Changing a nanobody against the flagellar protein FlaF

The target is the flagellar biosynthesis regulatory protein FlaF from Hyphomicrobiales: MRSAAQAYKNVSRQTSSPRELEASLLLQAAARLQAVQENWDSDNGARAKLDDALLYNRKLWSVFVGDMADASHPMPRELRQNFLNIGLFVMNHTVTVMSNPQPERLGSLININREIAAGLLGRA

The starting binder is a nanobody, numbered sequentially along its chain: EVQLVESGGGLVQPGGSLRLSCAASDYTFSDLNMGWYRQAPGKGREFVAAIDDGGITSYADSVKGRFTISRDNSKNTVYLQMNSLRAEDTAVYYCAALDVDSDFKEYWGQGTQVTVSS

A model of the two together, with the target as the first chain:
């Protein structure tokens, strides 16, 4: 019954920064969405791949939101609040894209993940 | 429970190449997101490369164009081909698996040492 968020906390205590793992997960989710965007018209399974990429990203953000809602999380409170606000947008926008799929609608999800990952790696 | 065993590390001159392998013990390997991380002396663990169950890859900027991650699901193995190695690539390299269906539960190998020295 352990979550990825719990295992993530254990690794961060032993290795240094939890931000590298979170960034890698965000980049992977962005890569999945970008692959769908780039192959939008060329694949019979395109809708199934879109749904899979969207649900993957939504699941990742639901874990992050659950983790950030814990006041004992080591991240500064202001940064945790930013994660929570962005997570709410991701959840709502995922529903919008699933109900009316268009390739340009993936762009905000891809950009959010990449920008958050860059911030976590200290490049912002 | 997934067990990961890395191999292929060693001493290599700058500009050289190494291929790391990570064998997984669980037949559900094809469903796992696989990745490589590294830890240099006195530094935190750093993301290197990842490959998901569909073969989609991502890389840290510092290794793009030099490193290639791949997987062979028939052998439950993920590889990291490292070309044009530099001194800053010296680190212990860790294989990791993430189980998306268990809320991204993490499994880690014991690591393999890569040393790039002239």
């Amino acid at each position: 019954m352990r979550s990825a968020a719990q295992a993530y906390k254990n690794v961060s205590r032993q290795t240094s920064s939890p931000r590298e793992l979170e960034a890698s997960l965000l980049l992977q989710a962005a890569a999945r969405l970008q692959a769908v965007q780039e192959n939008w018209d060329s694949d019979n399974g395109a809708r199934a791949k879109l749904d899979d990429a969207l649900l993957y990203n939504r699941k990742l953000w639901s874990v992050f939101v659950g983790d950030m809602a814990d006041a004992s999380h080591p991240m500064p409170r202001e940064l945790r609040q930013n994660f929570l606000n962005i997570g709410l947008f991701v959840m709502n926008h995922t529903v919008t894209v699933m109900s009316n799929p268009q390739p340009e609608r993936l762009g905000s999800l891809i950009n959010i993940n990449r920008e958050i990952a860059a911030g976590l790696l200290g490049r912002a | 429970e997934v067990q990961l065993v890395e191999s292929g590390g060693g001493l290599v001159q700058p500009g050289g190449s190494l291929r790391l392998s990570c064998a997984a013990s669980d037949y559900t390997f094809s469903d796992l997101n696989m990745g490589w991380y590294r830890q240099a002396p006195g530094k935190g663990r750093e993301f290197v490369a990842a490959i998901d169950d569909g073969g989609i890859t991502s890389y840290a900027d510092s290794v793009k164009g030099r490193f290639t991650i791949s997987r062979d699901n028939s052998k439950n193995t993920v590889y990291l081909q490292m070309n044009s190695l530099r001194a800053e690539d010296t680190a212990v390299y860790y294989c990791a698996a993430l189980d998306v269906d268990s809320d991204f539960k993490e499994y880690w190998g014991q690591g393999t040492q890569v040393t790039v020295s002239s």

All structures and outcomes here are computed predictions of the interface, not measurements.

1. What comes of changing the binder's aspartate 52 to histidine? This CDR2 residue hydrogen-bonds to the target's Gln28 and forms a salt bridge with its Arg32. The change is predicted to be very harmful, so the starting design remains the template. The variant cannot be placed reliably on the target, plausibly because histidine lacks the negative charge that complements Arg32.

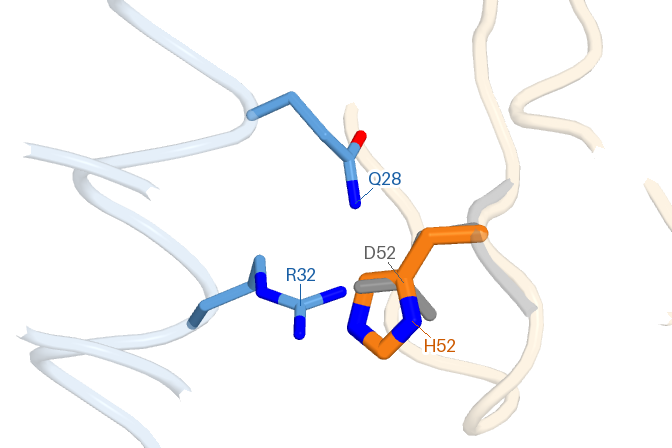
Aspartate 52 to histidine, overlaid on the earlier pose, with the old side chain gray, the new one orange and the target's Gln28 and Arg32 blue. Dashes in these pictures mark polar contacts in a single prediction; some don't hold up in repeat predictions, and the text doesn't count them.

2. How does changing aspartate 101 to isoleucine affect the binder? Asp101, in CDR3, only grazes the target's Lys59. Predicted binding diminishes sharply, and the template stays. No dependable pose emerges. So faint a contact hardly explains this, though aspartate may offer a favorable charge near the lysine or help shape the loop.

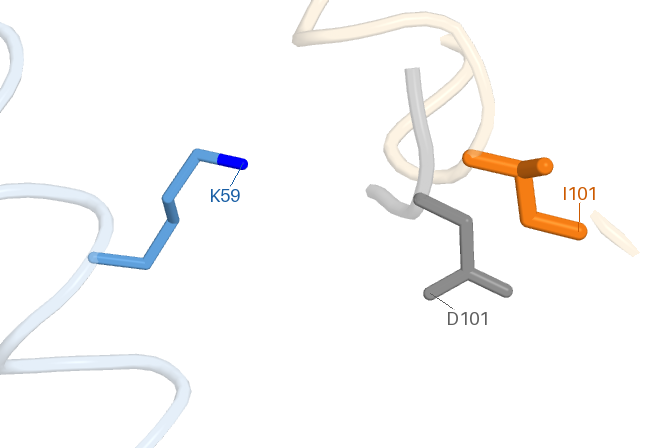
Aspartate 101 to isoleucine, beside the target's Lys59.

3. Does it matter if leucine 98 goes to isoleucine? This CDR3 residue rests against the target's Leu25. The change is predicted to be helpful, and the variant becomes the template. Ile98 keeps the Leu25 contact, while the binder's Phe104 now also reaches the target's Val63. Branching closer to the backbone may seat the loop better on this hydrophobic surface.

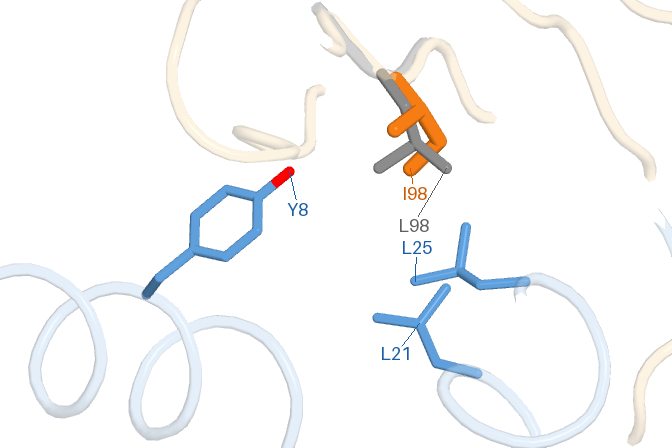
Leucine 98 to isoleucine, with the target's Tyr8, Leu21 and Leu25.

4. What follows from changing alanine 50 to serine together with glutamate 106 to serine? Ala50, in CDR2, brushes the target's Gln28, and Glu106, in CDR3, lies against its Leu21. The pair is predicted to boost binding, and both changes enter the template. Ser50 hydrogen-bonds to Gln28 as the binder's Ser58 stops doing so, and Ser106 scarcely reaches Leu21. The new bond may be better placed, or removing a charge beside leucine may help, but neither change can be credited alone.

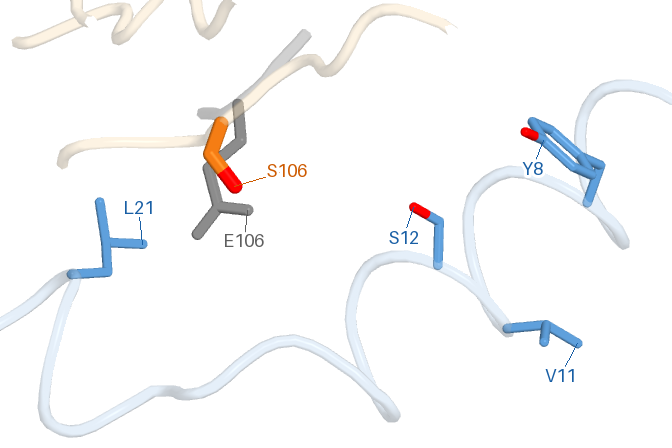
Glutamate 106 to serine, with the target's Tyr8, Val11, Ser12 and Leu21.

5. What about changing isoleucine 56 to tyrosine? In CDR2, Ile56 sits against the target's Ala31 and Arg32 and makes a backbone hydrogen bond with Gln28. This is predicted to be very harmful, and Ile56 stays. Tyr56 of the binder meets the target's Arg32 and Ala35 in a shifted pose. The backbone bond disappears, as do the hydrogen bonds from the binder's Phe47 to Glu20 and its Asp52 to Gln28. The ring probably needs more room than the original arrangement allows.

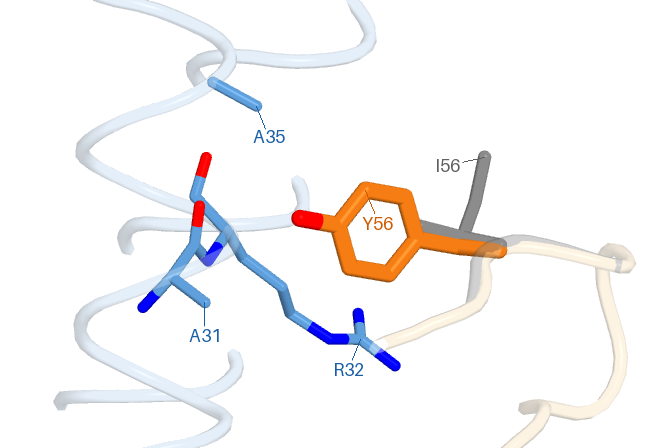
Isoleucine 56 to tyrosine, with the old binder overlaid on the new pose and the target's Ala31, Arg32 and Ala35 drawn.

6. And if threonine 57 goes to glutamine? This CDR2 residue has only glancing contact with the target's Gln28 and Ala31. The change is predicted to be harmless but brings no gain, so it is not kept. Gln57 just skims Ala31, suggesting that this side chain contributes little to the interface.

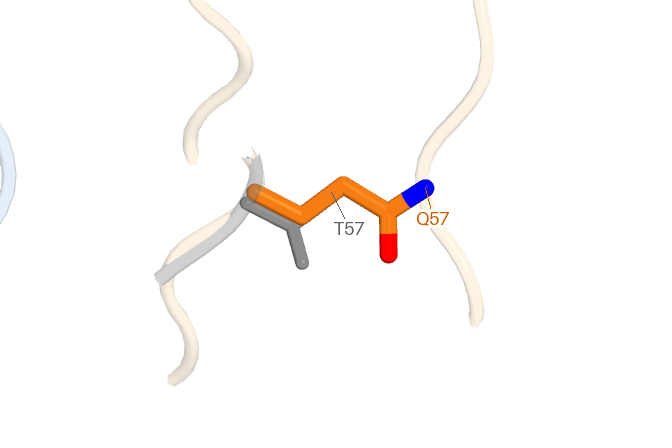
Phenylalanine aside, this view shows threonine 57 to glutamine, with no target residue near enough to draw.

7. How does the binder respond to changing phenylalanine 104 to methionine? Phe104, in CDR3, nestles among the target's Leu25, Tyr56, Lys59, Leu60 and Val63. A large drop in binding is predicted, and the template is unchanged. Met104 retains Leu25, Leu60 and Val63 but loses Tyr56 and Lys59, and the binder's Arg45 parts from the target's Ser16. A flexible chain, although hydrophobic, probably fills this site less well than a flat ring.

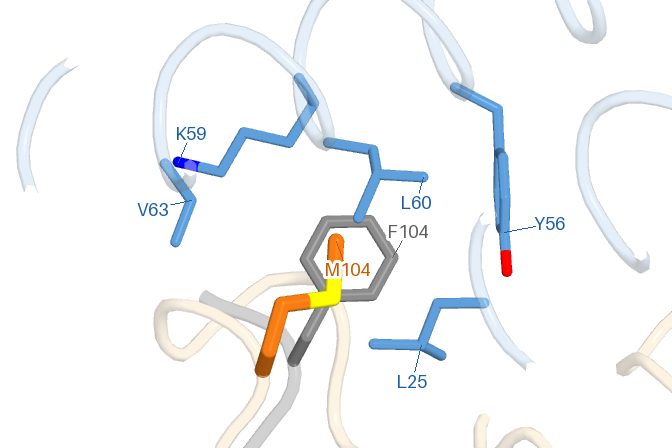
Phenylalanine 104 to methionine, among the target's Leu25, Tyr56, Lys59, Leu60 and Val63.

8. What happens on changing asparagine 33 to aspartate along with serine 50 to alanine? Asn33, in CDR1, hydrogen-bonds to the target's Tyr56, and Ser50 to its Gln28. Together the changes are predicted to be harmless, and neither is adopted. Asp33 preserves the Tyr56 bond. Ala50 cannot bond to Gln28, but the binder's Ser58 resumes that role, so the two serines may be able to cover for each other.

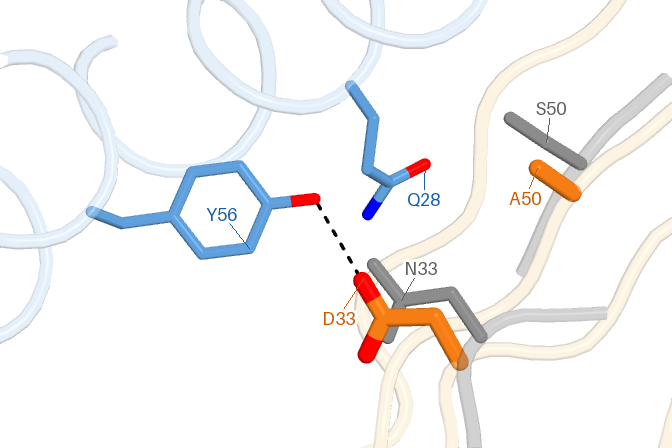
Asparagine 33 to aspartate and serine 50 to alanine, with the target's Gln28 and Tyr56.

9. What is the effect of changing aspartate 103 to tryptophan? Asp103, in CDR3, leans on the target's Val63. The change is predicted to diminish binding greatly and is left behind. Trp103 touches both Lys59 and Val63, but the pose moves, breaking the binder's Asp52 hydrogen bond to Gln28 and its Arg45 contact with Ser16. The added bulk seems to gain local contact at the expense of the wider fit.

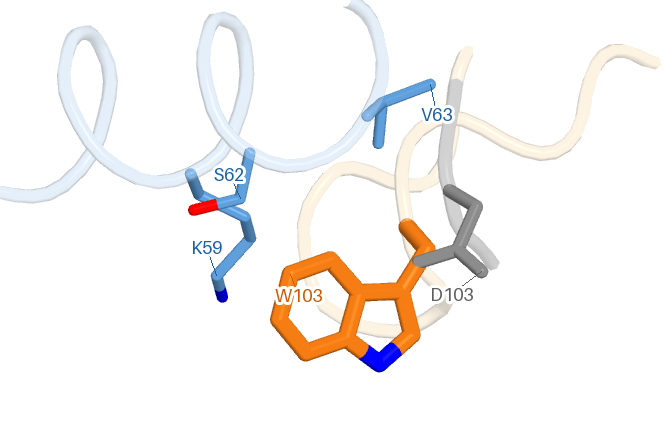
Aspartate 103 to tryptophan, near the target's Lys59, Ser62 and Val63.

10. What if phenylalanine 104 goes to tryptophan? The template's ring contacts the target's Leu25, Tyr56, Lys59, Leu60 and Val63. This variant is predicted to be very harmful, so phenylalanine stays. Trp104 holds on to all but Val63, which the binder's Asp103 also loses, and its Arg45 leaves Ser16. The larger ring likely disturbs how the loop sits.

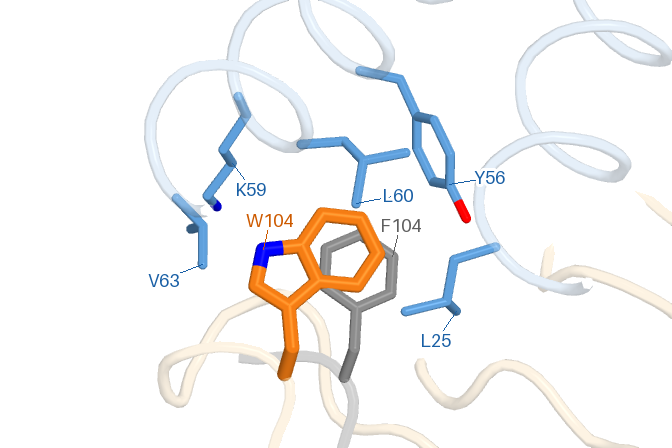
Phenylalanine 104 to tryptophan, with the target's Leu25, Tyr56, Lys59, Leu60 and Val63.

11. Does changing serine 58 to tyrosine make a difference? In the template, this CDR2 serine touches the target's Leu27. Predicted binding is essentially unchanged, and the template stands. Tyr58 reaches Leu27 and Ala31, while the binder's Trp108 gains contact with Leu21 and its Arg45 loses Ser16. There appears to be room for a ring here, but no net reward.

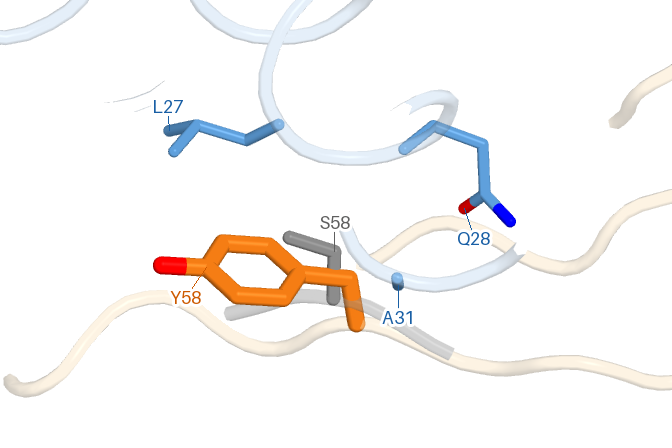
Serine 58 to tyrosine, beside the target's Leu27, Gln28 and Ala31.

12. What results from changing isoleucine 56 to asparagine and serine 106 to phenylalanine? Ile56 contacts the target's Ala31 and Arg32 and bonds through the backbone with Gln28, while Ser106 is at the edge of Leu21. The combination is predicted to be severely harmful, and both changes are dropped. The variant's position on the target is uncertain. Losing a compact hydrophobic side chain at 56 could be responsible, as could added bulk at 106.

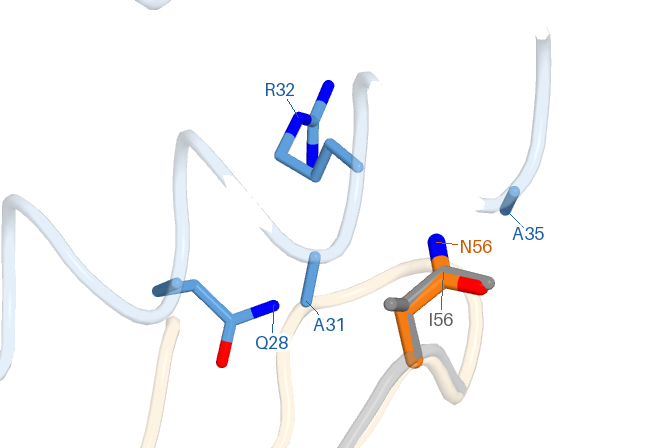
Isoleucine 56 to asparagine, overlaid on the earlier pose, with the target's Gln28, Ala31, Arg32 and Ala35.

13. How does serine 106 to histidine fare? The binder's serine makes only faint contact with the target's Leu21. The change is predicted to be harmless, without benefit, and serine is retained. His106 lies against Leu21 and Leu25, but the binder's Tyr37 no longer rests on Ser24, nor its Arg45 on Ser16. These gains and losses may cancel.

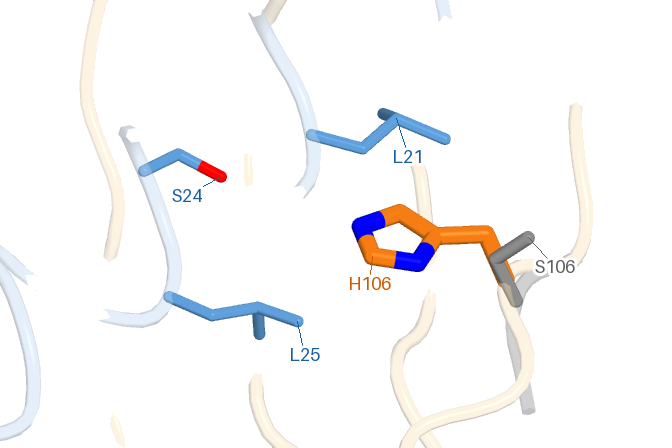
Serine 106 to histidine, near the target's Leu21, Ser24 and Leu25.

14. What comes of pairing aspartate 52 to serine with phenylalanine 104 to tyrosine? Asp52 engages the target's Gln28 and Arg32, and Phe104 occupies the patch around its Tyr56 and Leu60. Binding is predicted to diminish steeply, so the template holds. No trustworthy pose is found. Serine removes the charge facing Arg32, and tyrosine brings a hydroxyl into largely hydrophobic surroundings. Either or both could be to blame.

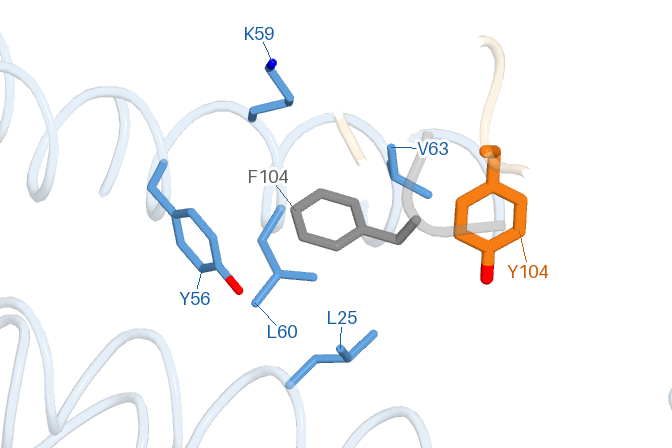
Phenylalanine 104 to tyrosine, overlaid on the earlier pose, among the target's Leu25, Tyr56, Lys59, Leu60 and Val63.

15. What does changing asparagine 33 to glutamine do? The binder's Asn33 hydrogen-bonds to the target's Tyr56. The change is predicted to boost binding, and this variant takes over as the template. Gln33 keeps that bond and also presses against Tyr56 and Gln28. The binder's Asp52 rests less closely on Gln28, though still bonded to it, and its Arg45 leaves Ser16. The extra methylene probably fills space while preserving the polar link.

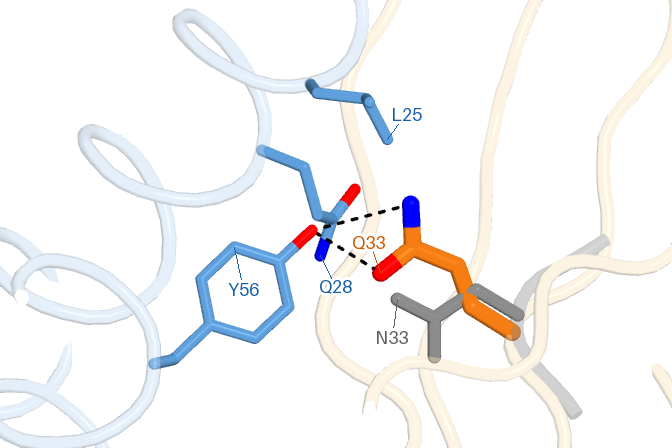
Asparagine 33 to glutamine, with the target's Leu25, Gln28 and Tyr56.

16. With Gln33 in place, how does phenylalanine 104 to tryptophan play out? Phe104 now contacts the target's Leu25, Tyr56, Lys59 and Leu60. The change is predicted to be harmful, and the template keeps phenylalanine. Trp104 reaches the same residues, but the binder's Gln33 no longer presses against Tyr56 and its Asp103 loses Val63. Again, the larger ring seems to unsettle its neighbors.

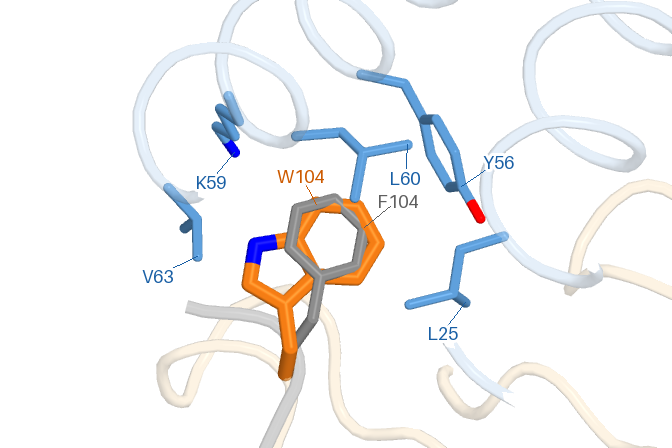
Phenylalanine 104 to tryptophan, surrounded by the target's Leu25, Tyr56, Lys59, Leu60 and Val63.

The best design is variant 15, which carries asparagine 33 to glutamine, alanine 50 to serine, leucine 98 to isoleucine and glutamate 106 to serine. Its interface is modelled with confidence, and its predicted binding is far better than the starting design's: EVQLVESGGGLVQPGGSLRLSCAASDYTFSDLQMGWYRQAPGKGREFVASIDDGGITSYADSVKGRFTISRDNSKNTVYLQMNSLRAEDTAVYYCAAIDVDSDFKSYWGQGTQVTVSS

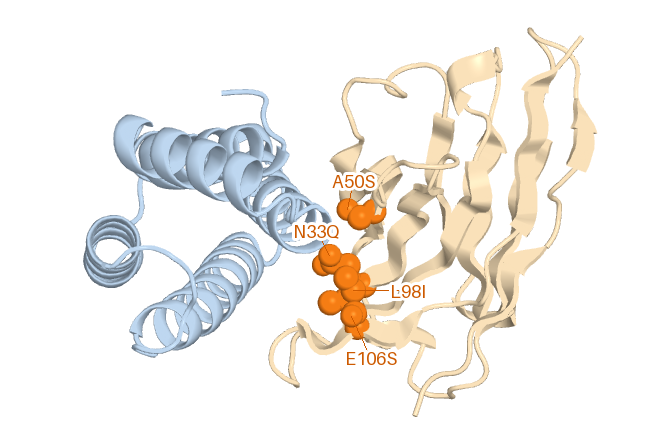
The final complex, with the target pale blue, the binder pale orange and side chains that differ from the start as orange spheres.

Against FlaF's largely helical site, the predictions favor a close hydrophobic fit in CDR3: isoleucine at 98 against the target's Leu25, and phenylalanine at 104 among its Leu25, Tyr56, Lys59 and Leu60. They also favor polar partners nearby. The binder's Gln33 bonds to the target's Tyr56, its Ser50 and Asp52 bond to Gln28, and its compact Ile56 covers Ala31. Acidic side chains meet the target's positive charges, with Asp52 and Asp53 facing Arg32, Asp101 facing Lys59 and Asp61 facing Arg123. The framework's Tyr37 and Phe47 complete the interface around the target's Glu20, Leu21 and Ser24, although they, like Asp53 and Asp61, are never varied.

The predictions argue against giving up the aspartates at binder positions 52 and 101, placing large rings at 56 or 103, or replacing Phe104 with methionine or tryptophan. Glutamine at 57, tyrosine at 58 and histidine at 106 are tolerated without gain. Overall, they favor modest changes that preserve the pose over bulky ones that add contact in one place and lose it elsewhere.